Side-chain replacements in an antibody Fv against a HIT family hydrolase

The starting design is an antibody Fv modelled on a HIT family hydrolase. All structures and effects on binding described here are computed, and none has been measured.

Target sequence, possibly a single domain of the protein: MDCFGCRLANHMEETNVVFEDEYITCILDIDPLNEGHTLILPKIHYKEPEEIDESTMKAINKASVMISRALKAIYNPDGITIMQNGGIFNDLGHYHMHVFPRYKDDGFGWIEPEKPSIKDLKQVKSRITEGLTKLK

Starting design: VH: EVKLDETGGGLVQPGRPMKLSCVASGFDFNIYPMNWVRQSPEKGLEWVAQIGPVILLYETYYSDSVKGRFTISRDDSKSSVYLQMNNLRAEDMGIYYCTSFVANNSYWGQGTLVTVSA VL: DVVMTQTPLSLPVSLGDQASISCRSSQSLLDDKGNHLLHWYLQKPGQSPKLLIYKVTDRASGVPDRFSGSGSGTDFTLKISRVEAEDLGVYFCSQLRDHPRTFGGGTKLEIK

The predicted pose of the binder on its target:
């Protein structure tokens, strides 16, 4: 098994596990954005969310909701961020969902690129709906 | 090192209740779901119930054959899981195991026999 | 519920033989990417089940490499390359893809 994410999810690396079942392993991030930052990893090597089987995705979603509730109770934050990166932006190469508490002025936020905006949302809508129709 | 030990089985008449207990050791019990699985000659292995750990707010799930009659519970301070079985039927007869999936392995106790006889 | 059907029900062997046990599901266990949640257990006489193989092919800790799992979709196979005395018992498959988890009826591996 040469995927680091697989090793994390399957007890081949030293981790701080907060939940495990047959589908997922939830571990603390060792470089947290804020204390309590948790990673949810499927045990099967999935890269993108559309690959994930229904039972595993249900387990991921439930864990994200319950971890969010736990973090709220423990840390009383201003909010919770749930996020995932795909493609080249997934530095692990294994699907994982981040769940972490947020605070006003905590330094985390969007850094918006300077790009020409797409001018007309109706045009964007049409491009998407026509593109999806062709994929049927 | 991981050990699960079921108790509480025995002979019971149809329609009567019985409570099973399982004591766990050798792992961090508080972060794992716990399950009951039963085994009979007629039906083989059947999953019965699951209870989640505290992070899942102890959420419970039941097989359709036992819903409304059985209640799974846990006590983290005693590293124990329980199965309250009400209105027992002949179909409930068998060896009951508590199980958990810990560190990519499935652990089962030795089982406790439940005999339902008029 | 997903029905798991095992064949054969009894498999007599001589020590050193290869053994092959089949498990068939009533519904595909395959996702769009070929992944499956199917496990194999061995129950030795007088003992509780123990995990041998998880996720079709992955051996549990301490399981010898003479055990191998394969299959896809609805058809799964457990193979034992050289049967040893410690391998005797009843083998079960189990699917965890669809709730509730279900088990096969078992295959008894026994000496001829």
């Amino acid at each position: 098994m040469d995927c680091f994410g697989c090793r994390l999810a399957n007890h081949m690396e030293e981790t701080n596990v907060v939940f495990e079942d047959e589908y997922i392993t939830c571990i603390l991030d060792i470089d947290p954005l804020n204390e309590g930052h948790t990673l949810i990893l499927p045990k099967i090597h999935y890269k993108e969310p559309e690959e994930i089987d229904e039972s595993t995705m249900k387990a991921i979603n439930k864990a994200s909701v319950m971890i969010s509730r736990a973090l709220k109770a423990i840390y009383n934050p201003d909010g919770i961020t749930i996020m995932q990166n795909g493609g080249i932006f997934n530095d692990l190469g294994h699907y994982h969902m981040h769940v972490f508490p947020r605070y006003k002025d905590d330094g985390f936020g969007w850094i918006e690129p300077e790009k020409p905006s797409i001018k007309d949302l109706k045009q964007v809508k049409s491009r998407i709906t026509e593109g999806l129709t062709k994929l049927k | 090192e991981v050990k699960l030990d079921e108790t509480g089985g025995g002979l019971v008449q149809p329609g009567r209740p019985m409570k099973l207990s399982c004591v766990a050791s050798g792992f961090d019990f508080n972060i794992y779901p716990m399950n009951w699985v039963r085994q009979s000659p007629e039906k083989g292995l059947e999953w019965v119930a699951q209870i989640g750990p505290v992070i899942l707010l102890y959420e419970t799930y039941y097989s359709d054959s036992v819903k409304g009659r059985f209640t799974i519970s846990r006590d983290d301070s005693k590293s124990s899981v329980y199965l309250q079985m009400n209105n027992l039927r002949a179909e409930d007869m068998g060896i009951y195991y508590c199980t958990s999936f810990v560190a990519n392995n499935s652990y089962w106790g030795q089982g406790t026999l439940v005999t339902v006889s008029a | 519920d997903v029905v798991m059907t095992q064949t054969p029900l009894s498999l007599p062997v001589s020590l050193g033989d290869q053994a092959s046990i089949s498990c068939r599901s009533s519904q595909s266990l395959l996702d769009d990417k070929g992944n499956h949640l199917l496990h194999w257990y061995l129950q030795k006489p007088g003992q509780s089940p123990k995990l041998l193989i998880y996720k079709v092919t992955d051996r549990a800790s301490g399981v010898p490499d003479r055990f191998s799992g394969s299959g896809s979709g609805t058809d799964f196979t457990l193979k034992i390359s050289r049967v040893e005395a410690e391998d005797l018992g009843v083998y079960f498959c189990s699917q965890l893809r669809d709730h509730p988890r279900t088990f096969g009826g078992g295959t008894k591996l026994e000496i001829k």

Numbering runs sequentially along each chain and follows no antibody scheme. Binder residues are marked VH or VL, and all others belong to the target.

VH lies across a target strand and a helix. In CDR-H1, VH I31 rests on V17 and V18, and VH Y32 hydrogen bonds to E20. CDR-H2 covers a hydrophobic patch formed by F19 on the strand and M66 and I67 on the helix, while VH E59 and VH Y61 make polar contacts with K62. CDR-H3 reaches N10, H11, E20, E22 and K43. VL sits alongside, with CDR-L1 near I44, Y46 and E51, and CDR-L3 on E22 and Y23. Each mutant is compared with the parent sequence, meaning the best design up to that point.

Mutant 1. VH A103→Y together with VH N104→W ranks lower than the parent sequence. In the parent, VH A103 lies against H11 and hydrogen bonds through its backbone to E20, while VH N104 hydrogen bonds to N10 and K43. The mutant cannot be placed reliably, so its contacts are unknown. Two large rings may crowd this polar site, but their effects cannot be separated here. Neither is kept.

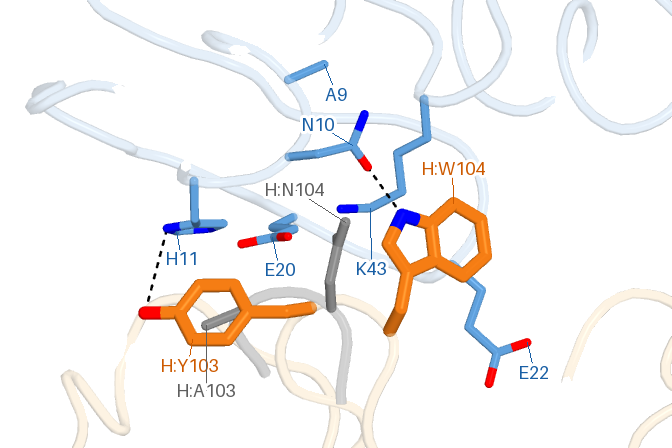
VH A103→Y and VH N104→W near target N10, H11, E20 and K43, with old side chains in gray, new ones in orange and target residues in blue. These views use one predicted model apiece and draw its polar contacts as dashes; the text goes by what most predictions agree on, which may be fewer bonds.

Mutant 2. VH Y32→W is predicted to impair binding severely. The tyrosine both lies against E20 and hydrogen bonds to it, whereas the mutant yields no dependable binding geometry. Tryptophan is still aromatic, but it is wider and has no hydroxyl, so it probably cannot meet E20 in the same way. Tyrosine stays.

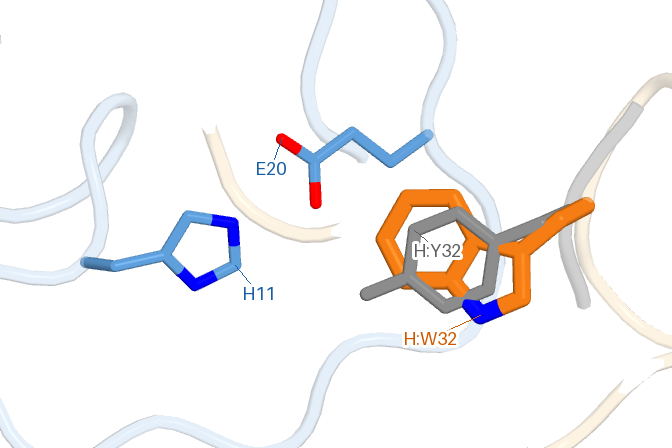
VH Y32→W with target H11 and E20.

Mutant 3. With VH N104→F alone, the design ranks lower, and its placement on the target is uncertain. A phenyl ring cannot make the side-chain hydrogen bonds that asparagine offers N10 and K43. An aromatic at this position is thus unfavorable even with VH A103 intact, and the parent sequence stands.

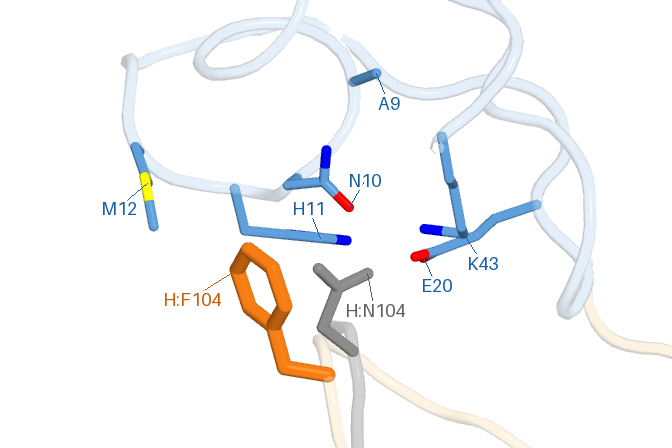
VH N104→F beside target N10, H11, E20 and K43.

Mutant 4. VL L96→T leaves the ranking about where it was. Leucine in this CDR-L3 position touches E22 and Y23 and makes a backbone hydrogen bond to Y23. Threonine loses the E22 contact but keeps both interactions with Y23. The backbone bond needs no particular side chain, which may explain the tolerance. The replacement is not carried forward.

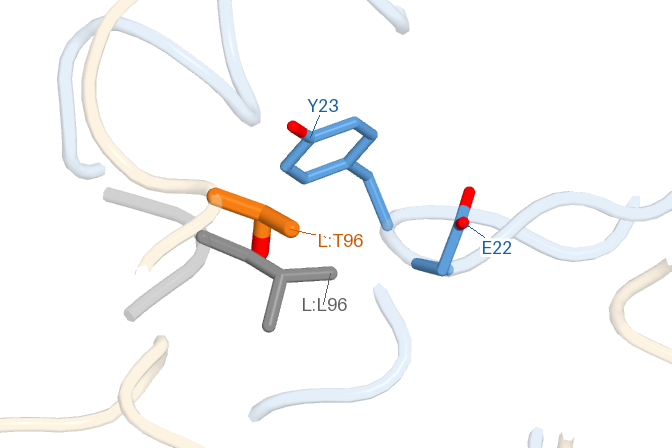
VL L96→T with target E22 and Y23.

Mutant 5. The pair VH P53→G and VH F101→Y is predicted to impair binding. In the parent sequence, VH P53 rests on F19 and VH F101 on E22 and K43; the mutant has no trustworthy model of the complex. Glycine removes a nonpolar ring and may loosen CDR-H2, while tyrosine adds a hydroxyl that needs room. Either could be responsible, and both are dropped.

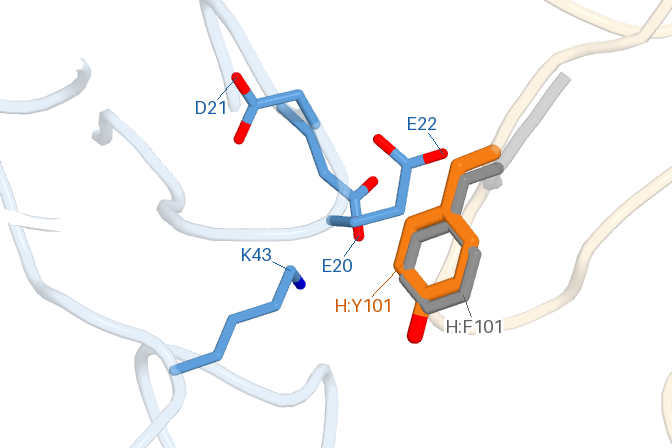
VH F101→Y near target E20, D21, E22 and K43.

Mutant 6. VL D31→R ranks about level with the parent sequence. The aspartate hydrogen bonds to Y46 but sits close to the like charge of D53. Arginine removes that repulsion and lies against D53, although it forms no salt bridge and gives up the Y46 bond. The gain and loss may cancel, and aspartate is retained.

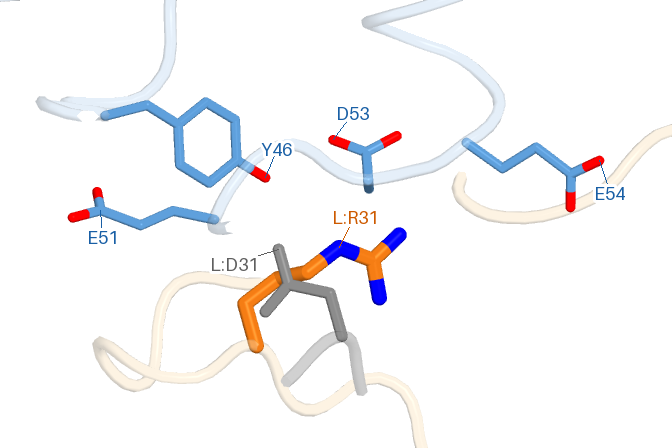
VL D31→R among target Y46, E51, D53 and E54.

Mutant 7. Making VH I31→L lowers the ranking. Isoleucine sits on V17 and V18, and with leucine the Fv is no longer docked with any certainty. The two side chains are alike in size and hydrophobicity, so isoleucine's branch near the backbone may matter for the fit or the loop shape. The parent sequence is unchanged.

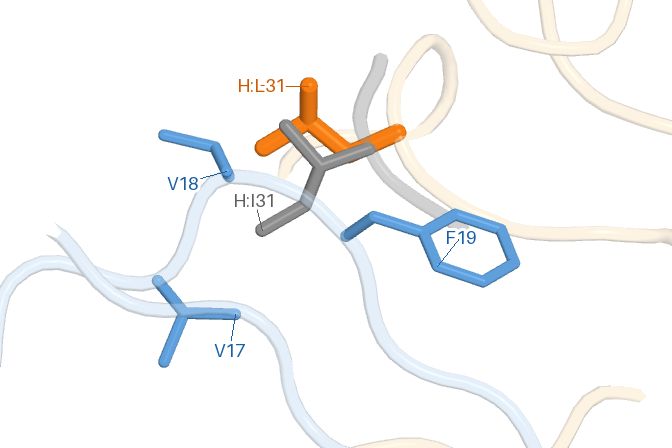
VH I31→L with target V17, V18 and F19.

Mutant 8. VL P100→L is predicted to improve binding. Neither residue makes lasting contact with the target. Elsewhere, VH F101 leaves K43, and the hydrogen bonds from VL D31 to Y46 and from the VL R97 backbone to S55 disappear. These contacts do not explain the gain, though removing a proline might let CDR-L3 settle differently. This mutant becomes the parent sequence.

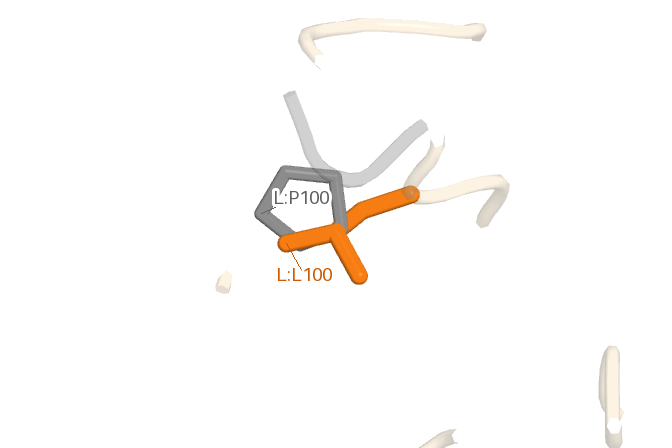
VL P100→L, with no target residue close enough to be drawn.

Mutant 9. For VH L57→Y, predicted binding is essentially unchanged. Leucine lies against M66 and R69, and tyrosine keeps both contacts while adding a hydrogen bond to R69. That bond may be worth little because water competes for an exposed arginine. Leucine stays.

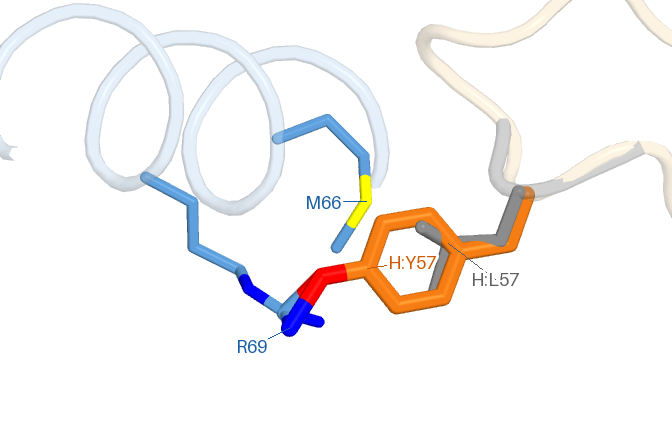
VH L57→Y against target M66 and R69.

Mutant 10. VH N104→G ranks below the parent sequence. The hydrogen bonds to N10 and K43 are lost, and glycine only grazes E20. A new hydrogen bond from VL H39 to E22 does not make up the difference. Since both removing the side chain and making it aromatic are unfavorable, the likely requirement is asparagine's polar amide, which is retained.

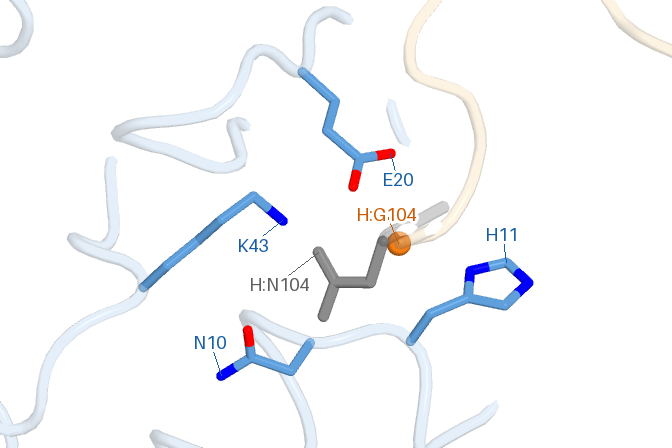
VH N104→G near target N10, H11, E20 and K43.

Mutant 11. The replacement VH I55→L ranks higher. In the current parent sequence, isoleucine touches F19 and M66; leucine keeps these and also reaches I67. Branching farther from the backbone plausibly lets it fill more of the hydrophobic space between strand and helix. The same exchange is unfavorable at VH 31, so the preferred isomer depends on the site. VH L55 is carried forward.

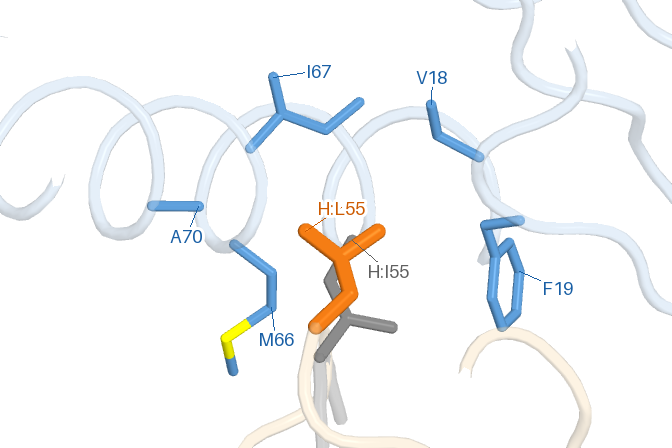
VH I55→L among target V18, F19, M66, I67 and A70.

Mutant 12. VH P33→N is predicted to improve binding. Proline rests on F19, whereas asparagine only brushes F19 and D21. The new interactions appear on the other chain, where VL D98 hydrogen bonds to S55 and, through its backbone, to Y23. The benefit may therefore be indirect, perhaps a small shift in how the Fv sits. VH N33 joins the parent sequence.

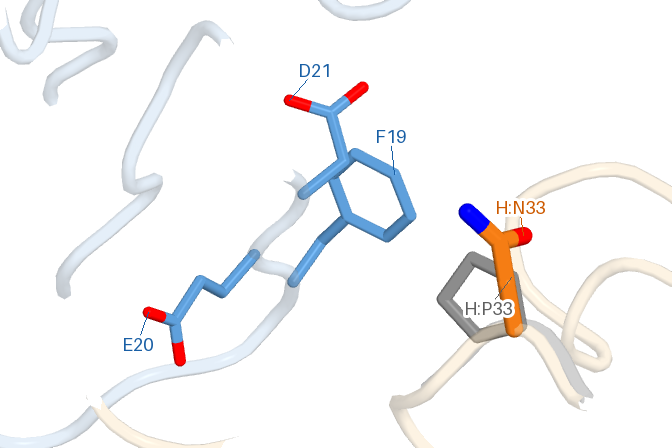
VH P33→N beside target F19, E20 and D21.

Mutant 13. Combining VH L56→F with VL D58→E gives a design that ranks higher. At VH 56, leucine touches F19 and M66, and phenylalanine extends this to K62 and A63. A broad ring suits the nonpolar surface where strand meets helix. VL 58, in CDR-L2, has no persistent target contact with either side chain. The contacts suggest a role for the phenylalanine, but neither replacement is tested alone. Both are carried forward.

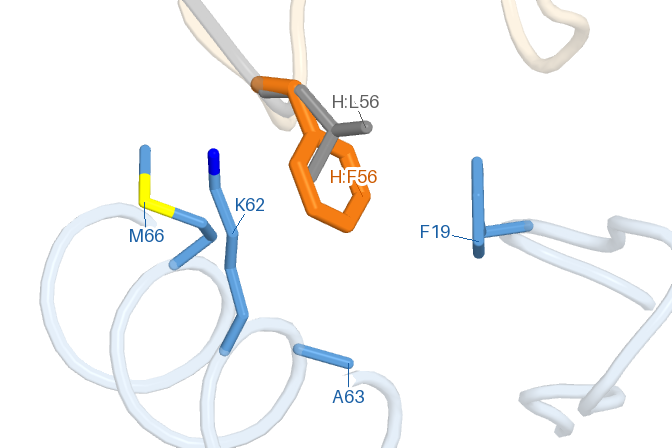
VH L56→F with target F19, K62, A63 and M66.

Mutant 14. VL L96→F makes no clear difference to the ranking. Leucine now touches only E22, and phenylalanine adds contact with Y23. There appears to be room for a ring, but the extra contact brings no predicted benefit, so leucine remains.

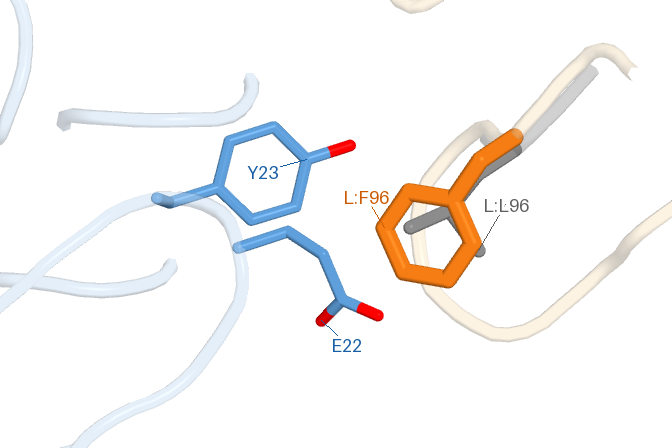
VL L96→F next to target E22 and Y23.

Mutant 15. With VL L96→I, the design ranks about the same as the parent sequence. Isoleucine touches E22 as leucine does, while VL N35 loses its contact with I44. Threonine, phenylalanine and isoleucine are all tolerated here, which suggests that the site is not selective about side-chain shape. The replacement is not kept.

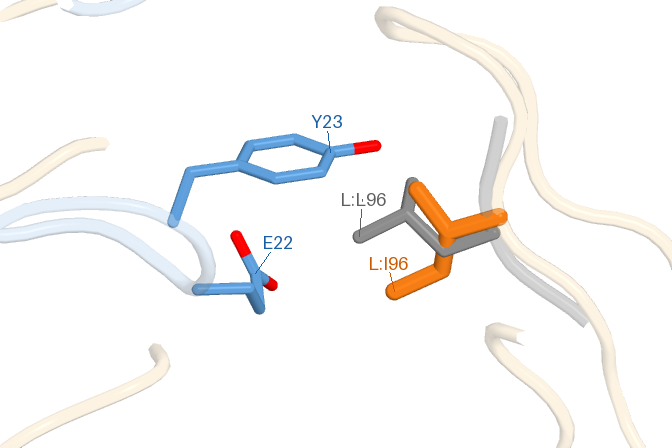
VL L96→I with target E22 and Y23.

Mutant 16. VH L55→Q ranks far lower. Glutamine finds a hydrogen bond to the V18 backbone but loses leucine's contacts with F19, M66 and I67, and VH L57 also comes away from M66. The polar bond appears to be a poor exchange for covering this hydrophobic patch. The parent sequence keeps leucine.

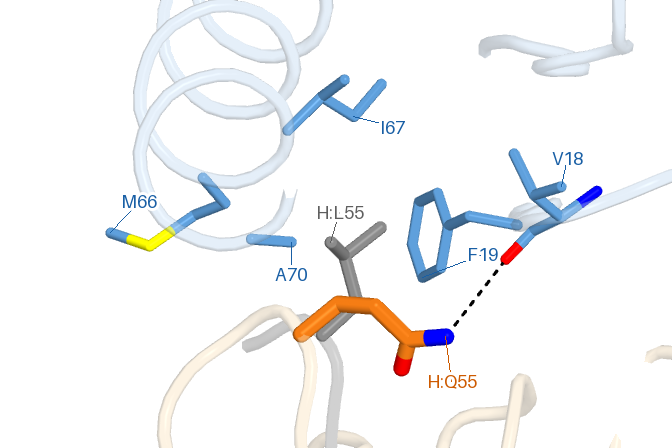
VH L55→Q among target V18, F19, M66, I67 and A70.

The best design overall is mutant 13, which carries VH P33→N, VH I55→L, VH L56→F, VL D58→E and VL P100→L. It ranks far higher than the starting design, and its interface is predicted with confidence.

Final design: VH: EVKLDETGGGLVQPGRPMKLSCVASGFDFNIYNMNWVRQSPEKGLEWVAQIGPVLFLYETYYSDSVKGRFTISRDDSKSSVYLQMNNLRAEDMGIYYCTSFVANNSYWGQGTLVTVSA VL: DVVMTQTPLSLPVSLGDQASISCRSSQSLLDDKGNHLLHWYLQKPGQSPKLLIYKVTERASGVPDRFSGSGSGTDFTLKISRVEAEDLGVYFCSQLRDHLRTFGGGTKLEIK

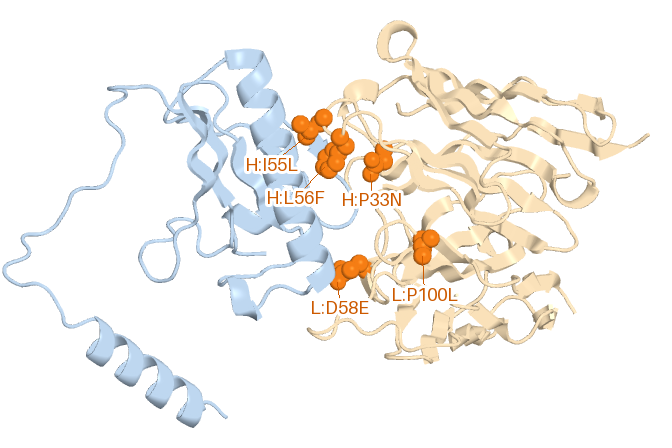
The whole final complex, with the target in pale blue, the binder in pale orange and side chains that differ from the start as orange spheres.

The predictions favor a binder that covers the target's F19, M66 and I67 patch with nonpolar side chains. Leucine does best of those tried at VH 55, accompanied in the final model by VH P53, VH F56 and VH L57. Beside the patch, the favored residues are isoleucine at VH 31 against V17 and V18, tyrosine at VH 32 for E20, and asparagine at VH 104 for N10 and K43. The model also pairs VH E59 with K62, VL R101 with E22 and VL D98 with K58, although these salt bridges are not probed by replacement.

VH 57, VL 31 and VL 96 accept the alternatives tried without clear gain. Replacing the prolines with VH N33 and VL L100 is favored, apparently indirectly. The predictions argue against glutamine in the hydrophobic patch, tryptophan at VH 32, leucine at VH 31, and either an aromatic or glycine at VH 104. A new hydrogen bond is not enough in itself, least of all when it costs the nonpolar contact around F19.